# Varying a minibinder against a Zn-dependent hydrolase

The target is a Zn-dependent hydrolase, or possibly one domain of it.

Target sequence: MIKEMLKKIEWLGHDGFRIKSSLTLYFDPYQIKPGPAADFIFISHPHFDHCSPEDIDKIKEEDTIIVTEEESAKKLSGRIEVMKPGDEKVFKDIKVKAVSAYNIGKTFHTKEKGWLGFVVEVEGVRIYHAGDTDFIPEMEEIRADIAFLPVSGTYVMTADEAVKAALTIKPQIAIPMHYGAIVGTETDADRFAKALEGKIEVVILPKEDK

Starting binder sequence: MTEEQREAILKFYRHLEELFKERENLKKEVREAIEAGNGEEALEKTRRLNYQYRIIVWTFEKFLELVEESIQ

Predicted starting complex, target first:
Amino acid sequence: MIKEMLKKIEWLGHDGFRIKSSLTLYFDPYQIKPGPAADFIFISHPHFDHCSPEDIDKIKEEDTIIVTEEESAKKLSGRIEVMKPGDEKVFKDIKVKAVSAYNIGKTFHTKEKGWLGFVVEVEGVRIYHAGDTDFIPEMEEIRADIAFLPVSGTYVMTADEAVKAALTIKPQIAIPMHYGAIVGTETDADRFAKALEGKIEVVILPKEDK
Amino acid sequence: MTEEQREAILKFYRHLEELFKERENLKKEVREAIEAGNGEEALEKTRRLNYQYRIIVWTFEKFLELVEESIQ
């Protein structure tokens, strides 16, 4: 079940992901090529590299639902569901939990902004997209089968911090993100994977160009 | 202008100061990579520096929105 879902997950670069399941889900599409129409688009926060109306327009249709926080919602159009950390909503075929994503001791992503990570349950698999975050106490309460974790250290967790996050969340599969496009390098992902060897399966996805 | 607006503006100002400090550090790193003849590192550091400039612009544009709202 989890390995079957893994085959449906495509990394679009940076924090961008597409899941082609019974529904087509996108997370933080940025600098993407046109692709399958989205059933859901999740937007973690309003920074330009996560909330991109131009990229959203490439995959949005009339019945697409955008799930995001209050500030990003003001800059987007269409069917928008606004969520805050701690909110849970059930859409016909998926379950969505909004969780906090923030920095500790940095001003880029403050907790007070209410910016998001997401836990999405689709086809019985819980997928955590952490958004742009440090290792935060709320992660002790996150339960996910697959976790997308930032590793670049540029206004997000370093690879070493992301290892601690993975060991706290204990997903079956961890997928590093936030590297190799705008910031960070494959070295960040390699360091993350090596430190988790024998503890948590790490899958380094290739960037999907299509 | 409300007290909440003033506090938000001051937080953005301090945030901008931090962003500019890091921008200067990144400029130094790019220069050092070029001087060392490491083209791959210089390119990587330049991409990181470009990201910093884009964040500064985004933050400044948000700051302007807050100021406009605070003066009506």

Every structure and outcome described here is a computed prediction, with no binding measurements behind it.

## 1. A8->E

A8->E is expected to hurt binding. In the binder's first helix, A8 has no steady contact with the target, yet the glutamate variant cannot be placed on the target with confidence. The contacts do not explain the loss. The starting design remains the incumbent, the best design so far.

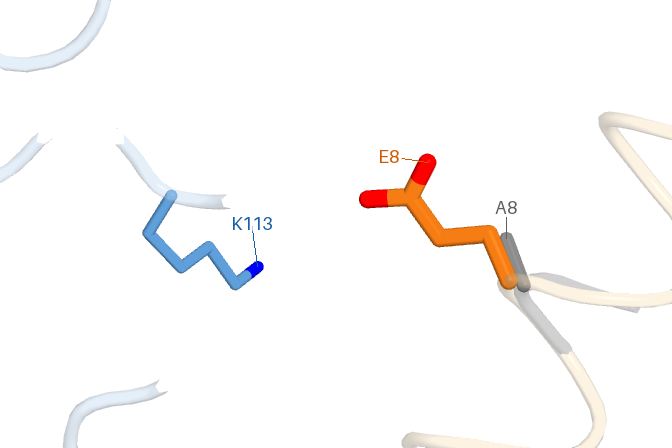
A8->E overlaid on the incumbent's pose near target K113, with the old side chain gray, the new one orange and target residues blue. Only one of the repeated predictions is pictured each time, with dashes for its possible hydrogen bonds; the text follows the consensus of the predictions, so the two can differ.

## 2. H15->V

The H15->V variant is predicted to bind worse and is dropped. H15, in helix 1, hydrogen-bonds to target T107 and rests against both T107 and its loop neighbor F108. Valine is smaller and its side chain cannot hydrogen-bond, which may matter while the rest of the binder is unchanged. No reliable bound structure emerges to confirm this.

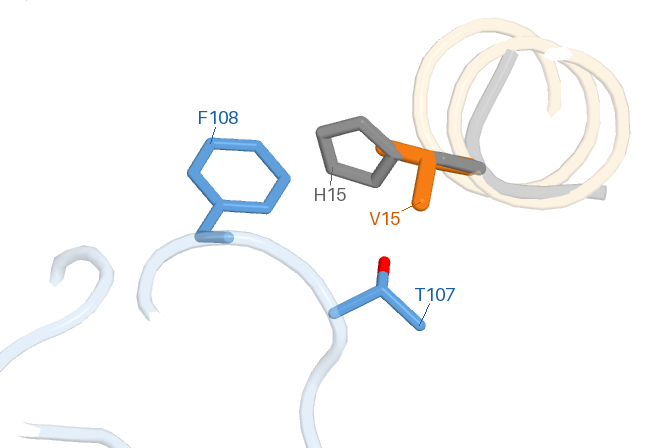
H15->V laid onto the incumbent's pose beside target T107 and F108.

## 3. E22->K/R48->K/R54->F

Together, E22->K/R48->K/R54->F are expected to hurt, so the incumbent stays. E22 in helix 1 grazes target Y155. In helix 2, R48 leans on target T154, while R54 hydrogen-bonds to target Y30 and lies against target F48. Phenylalanine cannot keep that hydrogen bond, but the variant's placement is uncertain and no single mutation can be blamed.

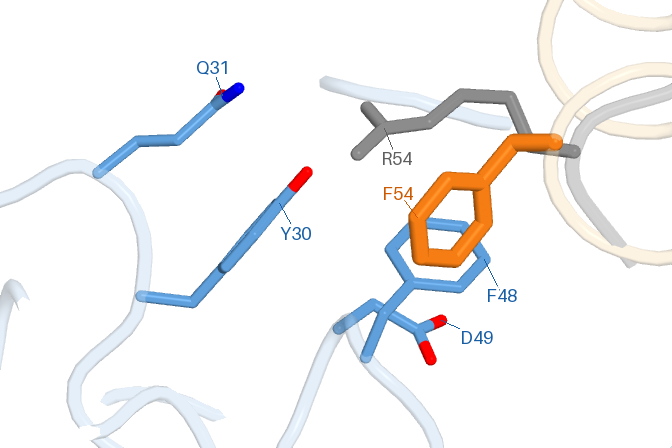
R54->F overlaid on the incumbent's pose, with target Y30, Q31, F48 and D49.

## 4. K62->D

With K62->D, the design is predicted to bind worse, and lysine is retained. K62 in helix 2 forms a salt bridge with target E71. Aspartate would replace that attraction with a negative charge facing another negative charge. This is a plausible cause, though the variant has no dependable pose to inspect.

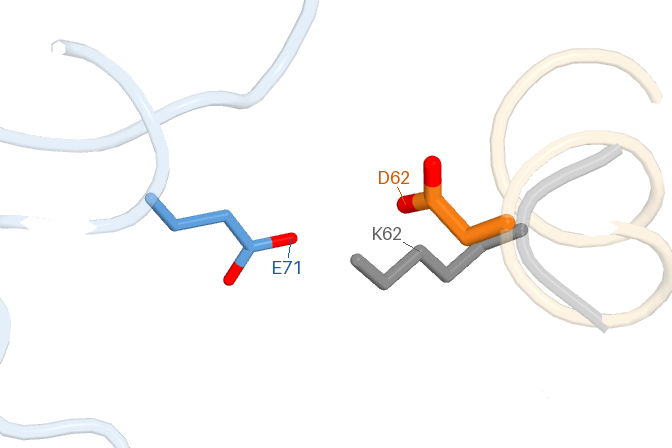
K62->D superimposed on the incumbent's pose near target E71.

## 5. R47->K

R47->K is expected to hurt and is not kept. The binder's R47, in helix 2, only brushes target I182, and lysine preserves its positive charge. Even so, the binding mode becomes uncertain, which so light a contact hardly explains.

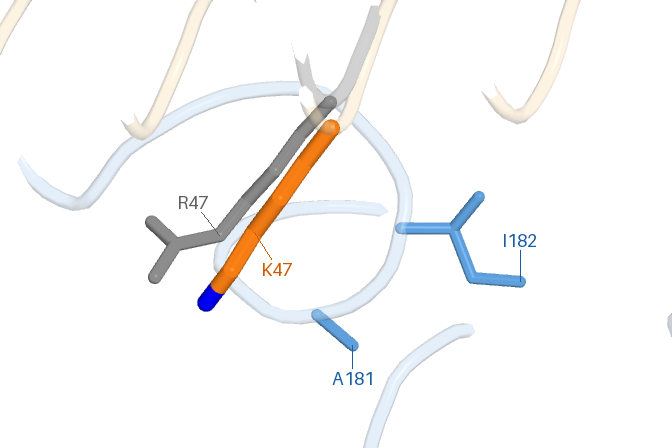
R47->K with target A181 and I182.

## 6. W58->L

The W58->L variant is predicted to bind worse, leaving the incumbent in place. W58 in helix 2 lays its broad indole ring against target loop residues P46, H47 and F48. Leucine is also hydrophobic but probably covers too little of this surface. The variant yields no trustworthy complex.

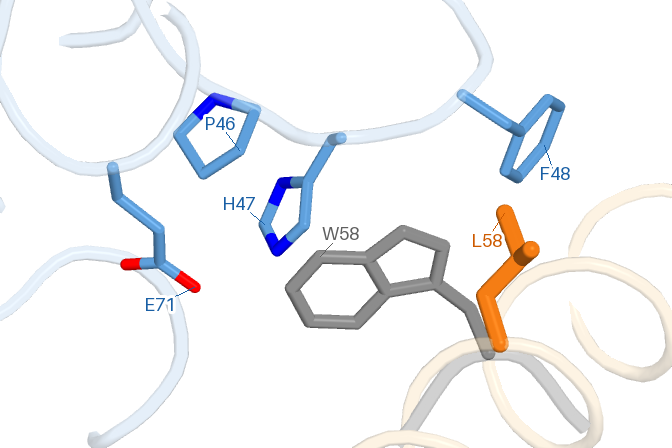
W58->L laid onto the incumbent's pose, with target P46, H47, F48 and E71.

## 7. E22->W/R47->V/Y51->E

The combination E22->W/R47->V/Y51->E is expected to hurt and is discarded. The binder's E22 and R47 make only glancing contacts. Y51 in helix 2, however, nestles among target F48, D49, T154, Y155, I182 and V183, and hydrogen-bonds to D49.

Glutamate removes the ring and would bring a negative charge toward that aspartate. This makes Y51->E the likeliest culprit, although it is not tested alone and the variant's position on the target is unresolved.

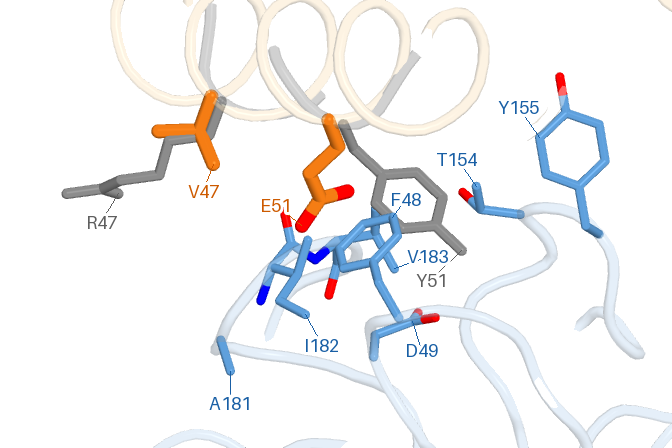
Y51->E and R47->V overlaid on the incumbent's pose among target F48, D49, T154, Y155, A181, I182 and V183.

## 8. H15->V/E22->D/I55->M

The H15->V/E22->D/I55->M variant is predicted to bind far better and becomes the incumbent. V15 still rests on target T107 but gives up histidine's hydrogen bond and its contact with target F108. D22 hydrogen-bonds to target Y155, which the longer glutamate only grazed. In helix 2, I55 lay against target F48 and F108, whereas the flexible, unbranched M55 meets target H47 and F48.

Unchanged binder residues also gain contacts: L19 now touches target Y155, and W58 hydrogen-bonds to the backbone of target P46. This suggests that the binder seats more snugly overall. The credit belongs to the set, and since H15->V was unfavorable alone, valine may simply be tolerated in this company.

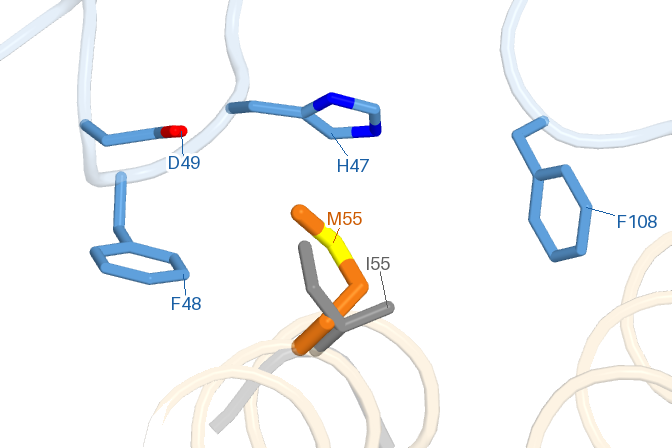
I55->M with target H47, F48, D49 and F108.

## 9. Q52->N

Q52->N is expected to help and is carried forward. At this helix 2 position, both amides hydrogen-bond to target Y155. Asparagine is one methylene shorter, so it may give up less freedom of movement in making the bond. The gain comes even though the binder's E44 now sits close to the like charge of target D188.

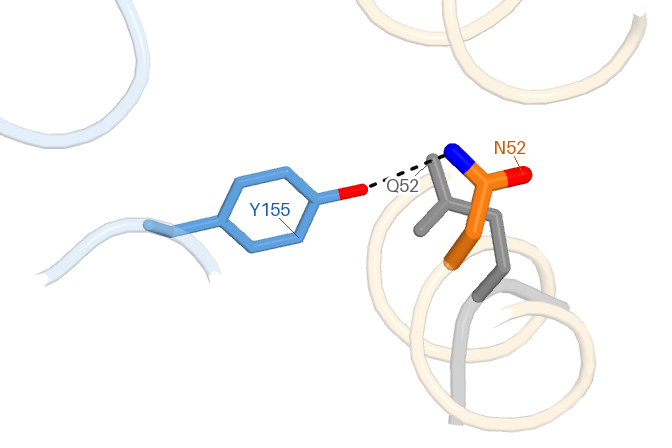
Q52->N beside target Y155.

## 10. R48->K

R48->K leaves predicted binding about the same, so arginine stays. In the incumbent, R48 hydrogen-bonds to target T154, while lysine only skims target T154 and V183. That hydrogen bond apparently adds little, at least when a long, positively charged side chain remains.

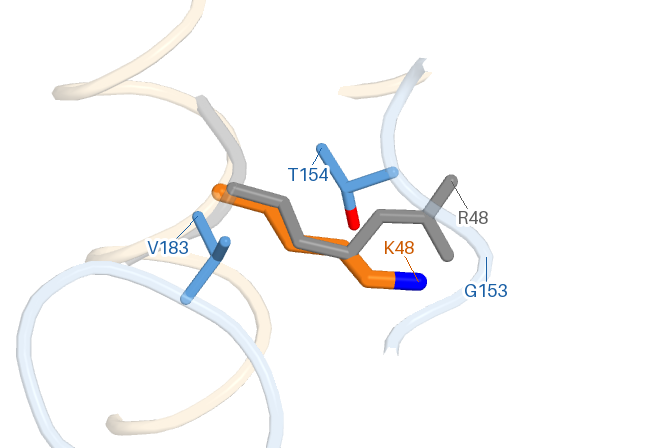
R48->K with target G153, T154 and V183.

## 11. L19->W

With L19->W, the design is predicted to bind worse, and leucine is kept. Either side chain reaches from helix 1 to target F108 and Y155. The difference appears elsewhere, as binder E18 loses its hydrogen bond to target T107 and binder W58 loses its bond to the backbone of target P46. The bulkier ring may nudge the binder out of position, so a mutation can keep its own partners and still disturb others.

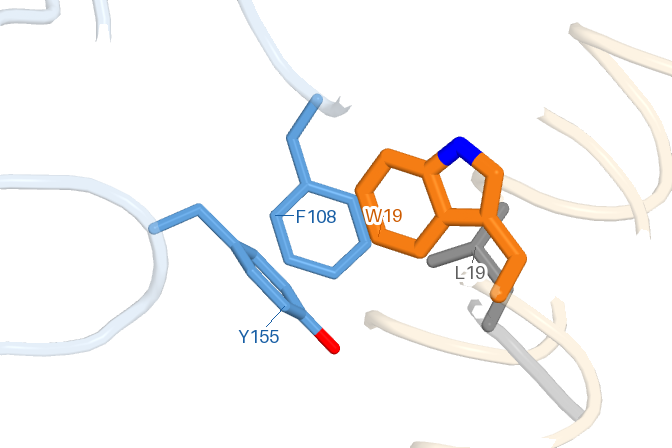
L19->W with target F108 and Y155.

## 12. W58->S

W58->S is expected to hurt greatly and is rejected. Tryptophan both covers target P46, H47 and F48 and hydrogen-bonds to the P46 backbone. Serine retains only a faint contact with target F48. It has a hydroxyl, but seems too short to do either job.

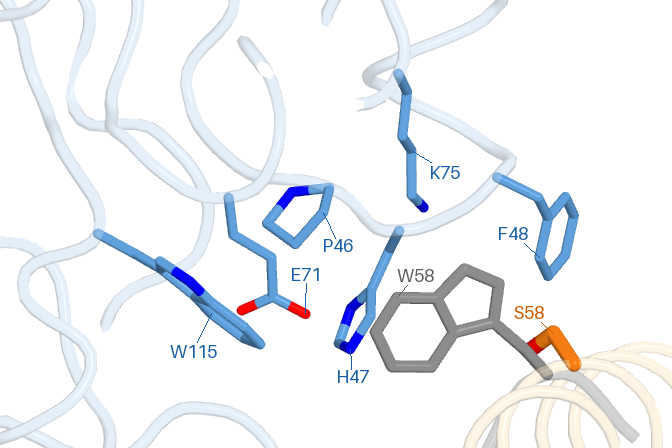
W58->S with target P46, H47, F48, E71, K75 and W115.

## 13. K62->Q

The K62->Q variant is predicted to bind about as well as the incumbent and is not adopted. The salt bridge to target E71 gives way to a hydrogen bond with target K75, so one polar contact may substitute for another. The earlier loss with K62->D could reflect its negative charge or shorter reach, or a less forgiving starting design.

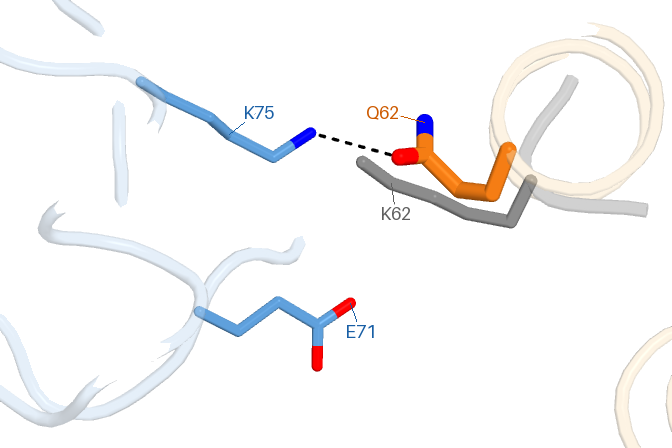
K62->Q near target E71 and K75.

## 14. W58->Q

With W58->Q, the design is predicted to bind far worse, so tryptophan remains. Glutamine can donate a hydrogen bond, as the indole does to the backbone of target P46, but has no ring to spread over target P46, H47 and F48. No convincing bound arrangement is found, suggesting that a donor alone is insufficient.

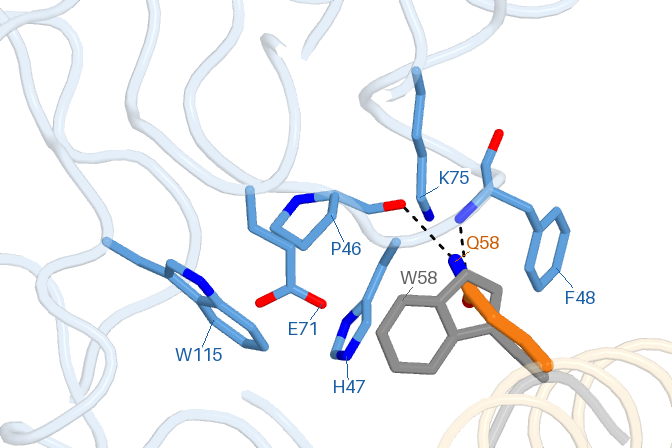
W58->Q with target P46, H47, F48, E71, K75 and W115.

## 15. E41->L/M55->L/W58->D

Together, E41->L/M55->L/W58->D are expected to hurt severely, and none is kept. Position 41 in helix 2 has no lasting target contact with either side chain. L55 keeps methionine's contacts with target H47 and F48 and adds target Y155. D58 only brushes target P46, H47, F48 and K75, without the backbone hydrogen bond. Binder E44 also loses its contact with target T185 and its proximity to target D188.

Losing tryptophan is the most plausible cause, so this variant says little about the merits of M55->L.

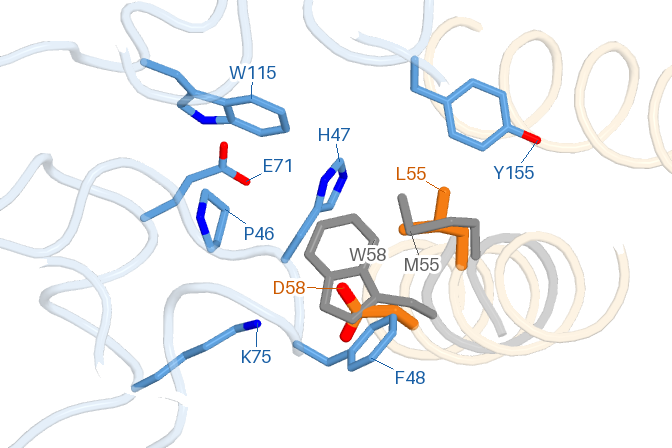
W58->D and M55->L with target P46, H47, F48, E71, K75, W115 and Y155.

## 16. F12->Q

F12->Q is expected to help, and this variant becomes the incumbent. In helix 1, both phenylalanine and glutamine make only marginal contact with target K113, so the contacts do not account for the gain. A polar amide may simply suit a site beside a charged residue better than a hydrophobic ring does.

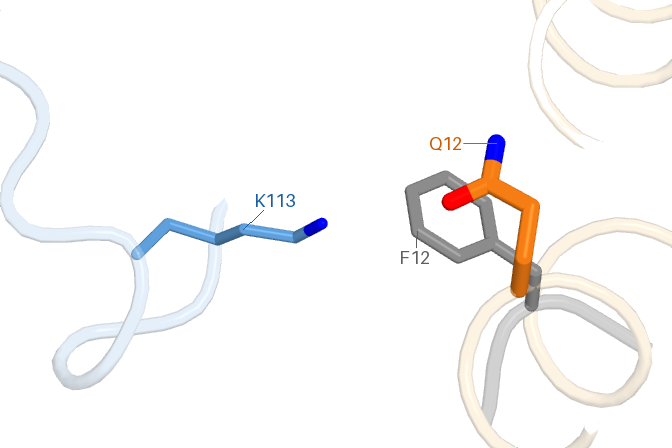
F12->Q near target K113.

## 17. W58->D

On its own, W58->D is predicted to make the design bind far worse, and it is dropped. Aspartate still lies against target F48 but loses the packing with target P46 and H47 and the backbone hydrogen bond. A charged carboxylate cannot stand in for the indole NH as a donor. This mutation alone suffices for a large loss, supporting the reading of variant 15.

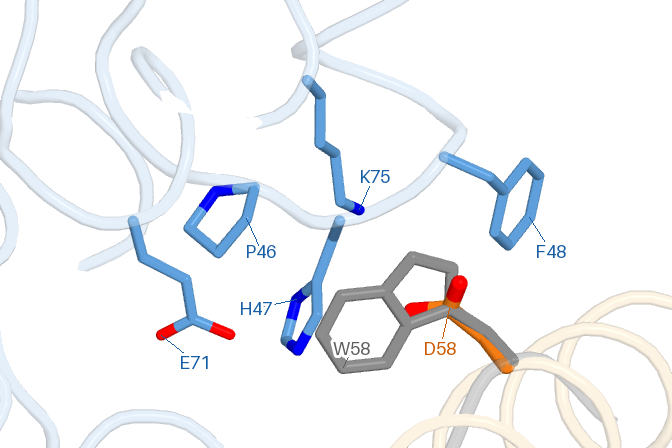
W58->D with target P46, H47, F48, E71 and K75.

## 18. R48->K

Repeated on the incumbent carrying Q12, R48->K is expected to make little difference, and arginine stays. Again a hydrogen bond to target T154 is exchanged for light contact with target T154 and V183, reinforcing the inference that this bond is dispensable.

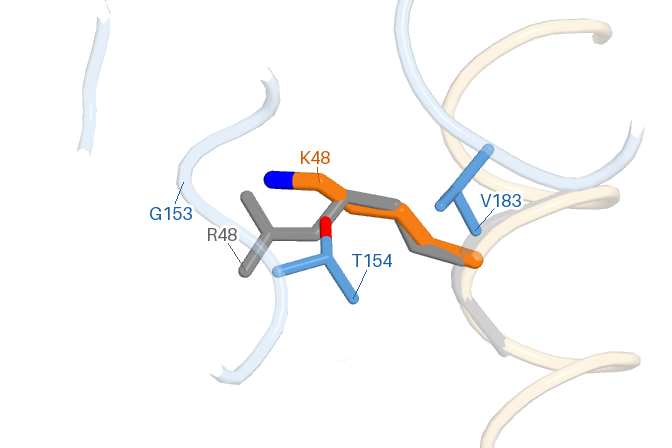
R48->K beside target G153, T154 and V183.

## The final design and what the target wants

The best design overall carries F12->Q/H15->V/E22->D/Q52->N/I55->M and is predicted to bind far better than the start, with a confidently modelled interface.

Final binder sequence: MTEEQREAILKQYRVLEELFKDRENLKKEVREAIEAGNGEEALEKTRRLNYNYRMIVWTFEKFLELVEESIQ

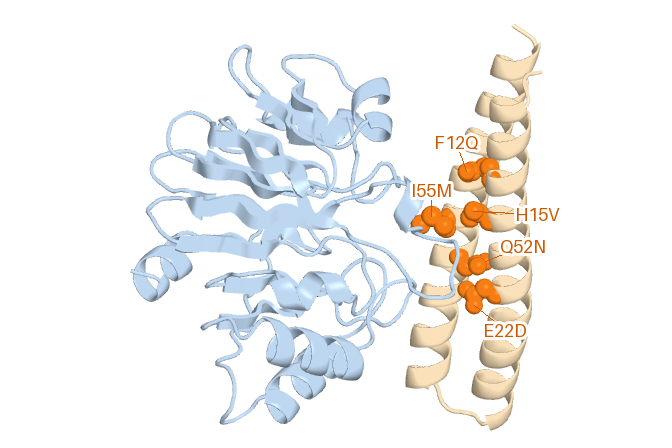
The whole final complex, with the target pale blue, the binder pale orange and side chains that differ from the start as orange spheres.

The predictions favor large hydrophobic side chains on helix 2, laid against the target loop from P46 to D49. The evidence is strongest for binder W58, which supplies both a broad ring and a hydrogen-bond donor. Binder Y51 spans several target loops and bonds to target D49, M55 fits against target H47 and F48, and R54 bonds to target Y30, though none of these three is varied alone.

Around target Y155, the favored design uses the short polar side chains of D22 and N52. On helix 1, modestly sized V15 and L19 and hydrogen-bonding E18 cover target T107 and F108, and glutamine is preferred to phenylalanine at position 12. Binder position 48 accepts arginine or lysine, and position 62 lysine or glutamine.

The predictions disfavor leucine, serine, glutamine or aspartate at binder position 58, tryptophan's bulk at 19, and aspartate at 62 opposite target E71. Less certainly, they argue against an acidic residue at 51. A8->E, R47->K and H15->V alone are also expected to hurt the starting design, though the presence of V15 in the final binder shows that a mutation must be judged together with the sequence around it.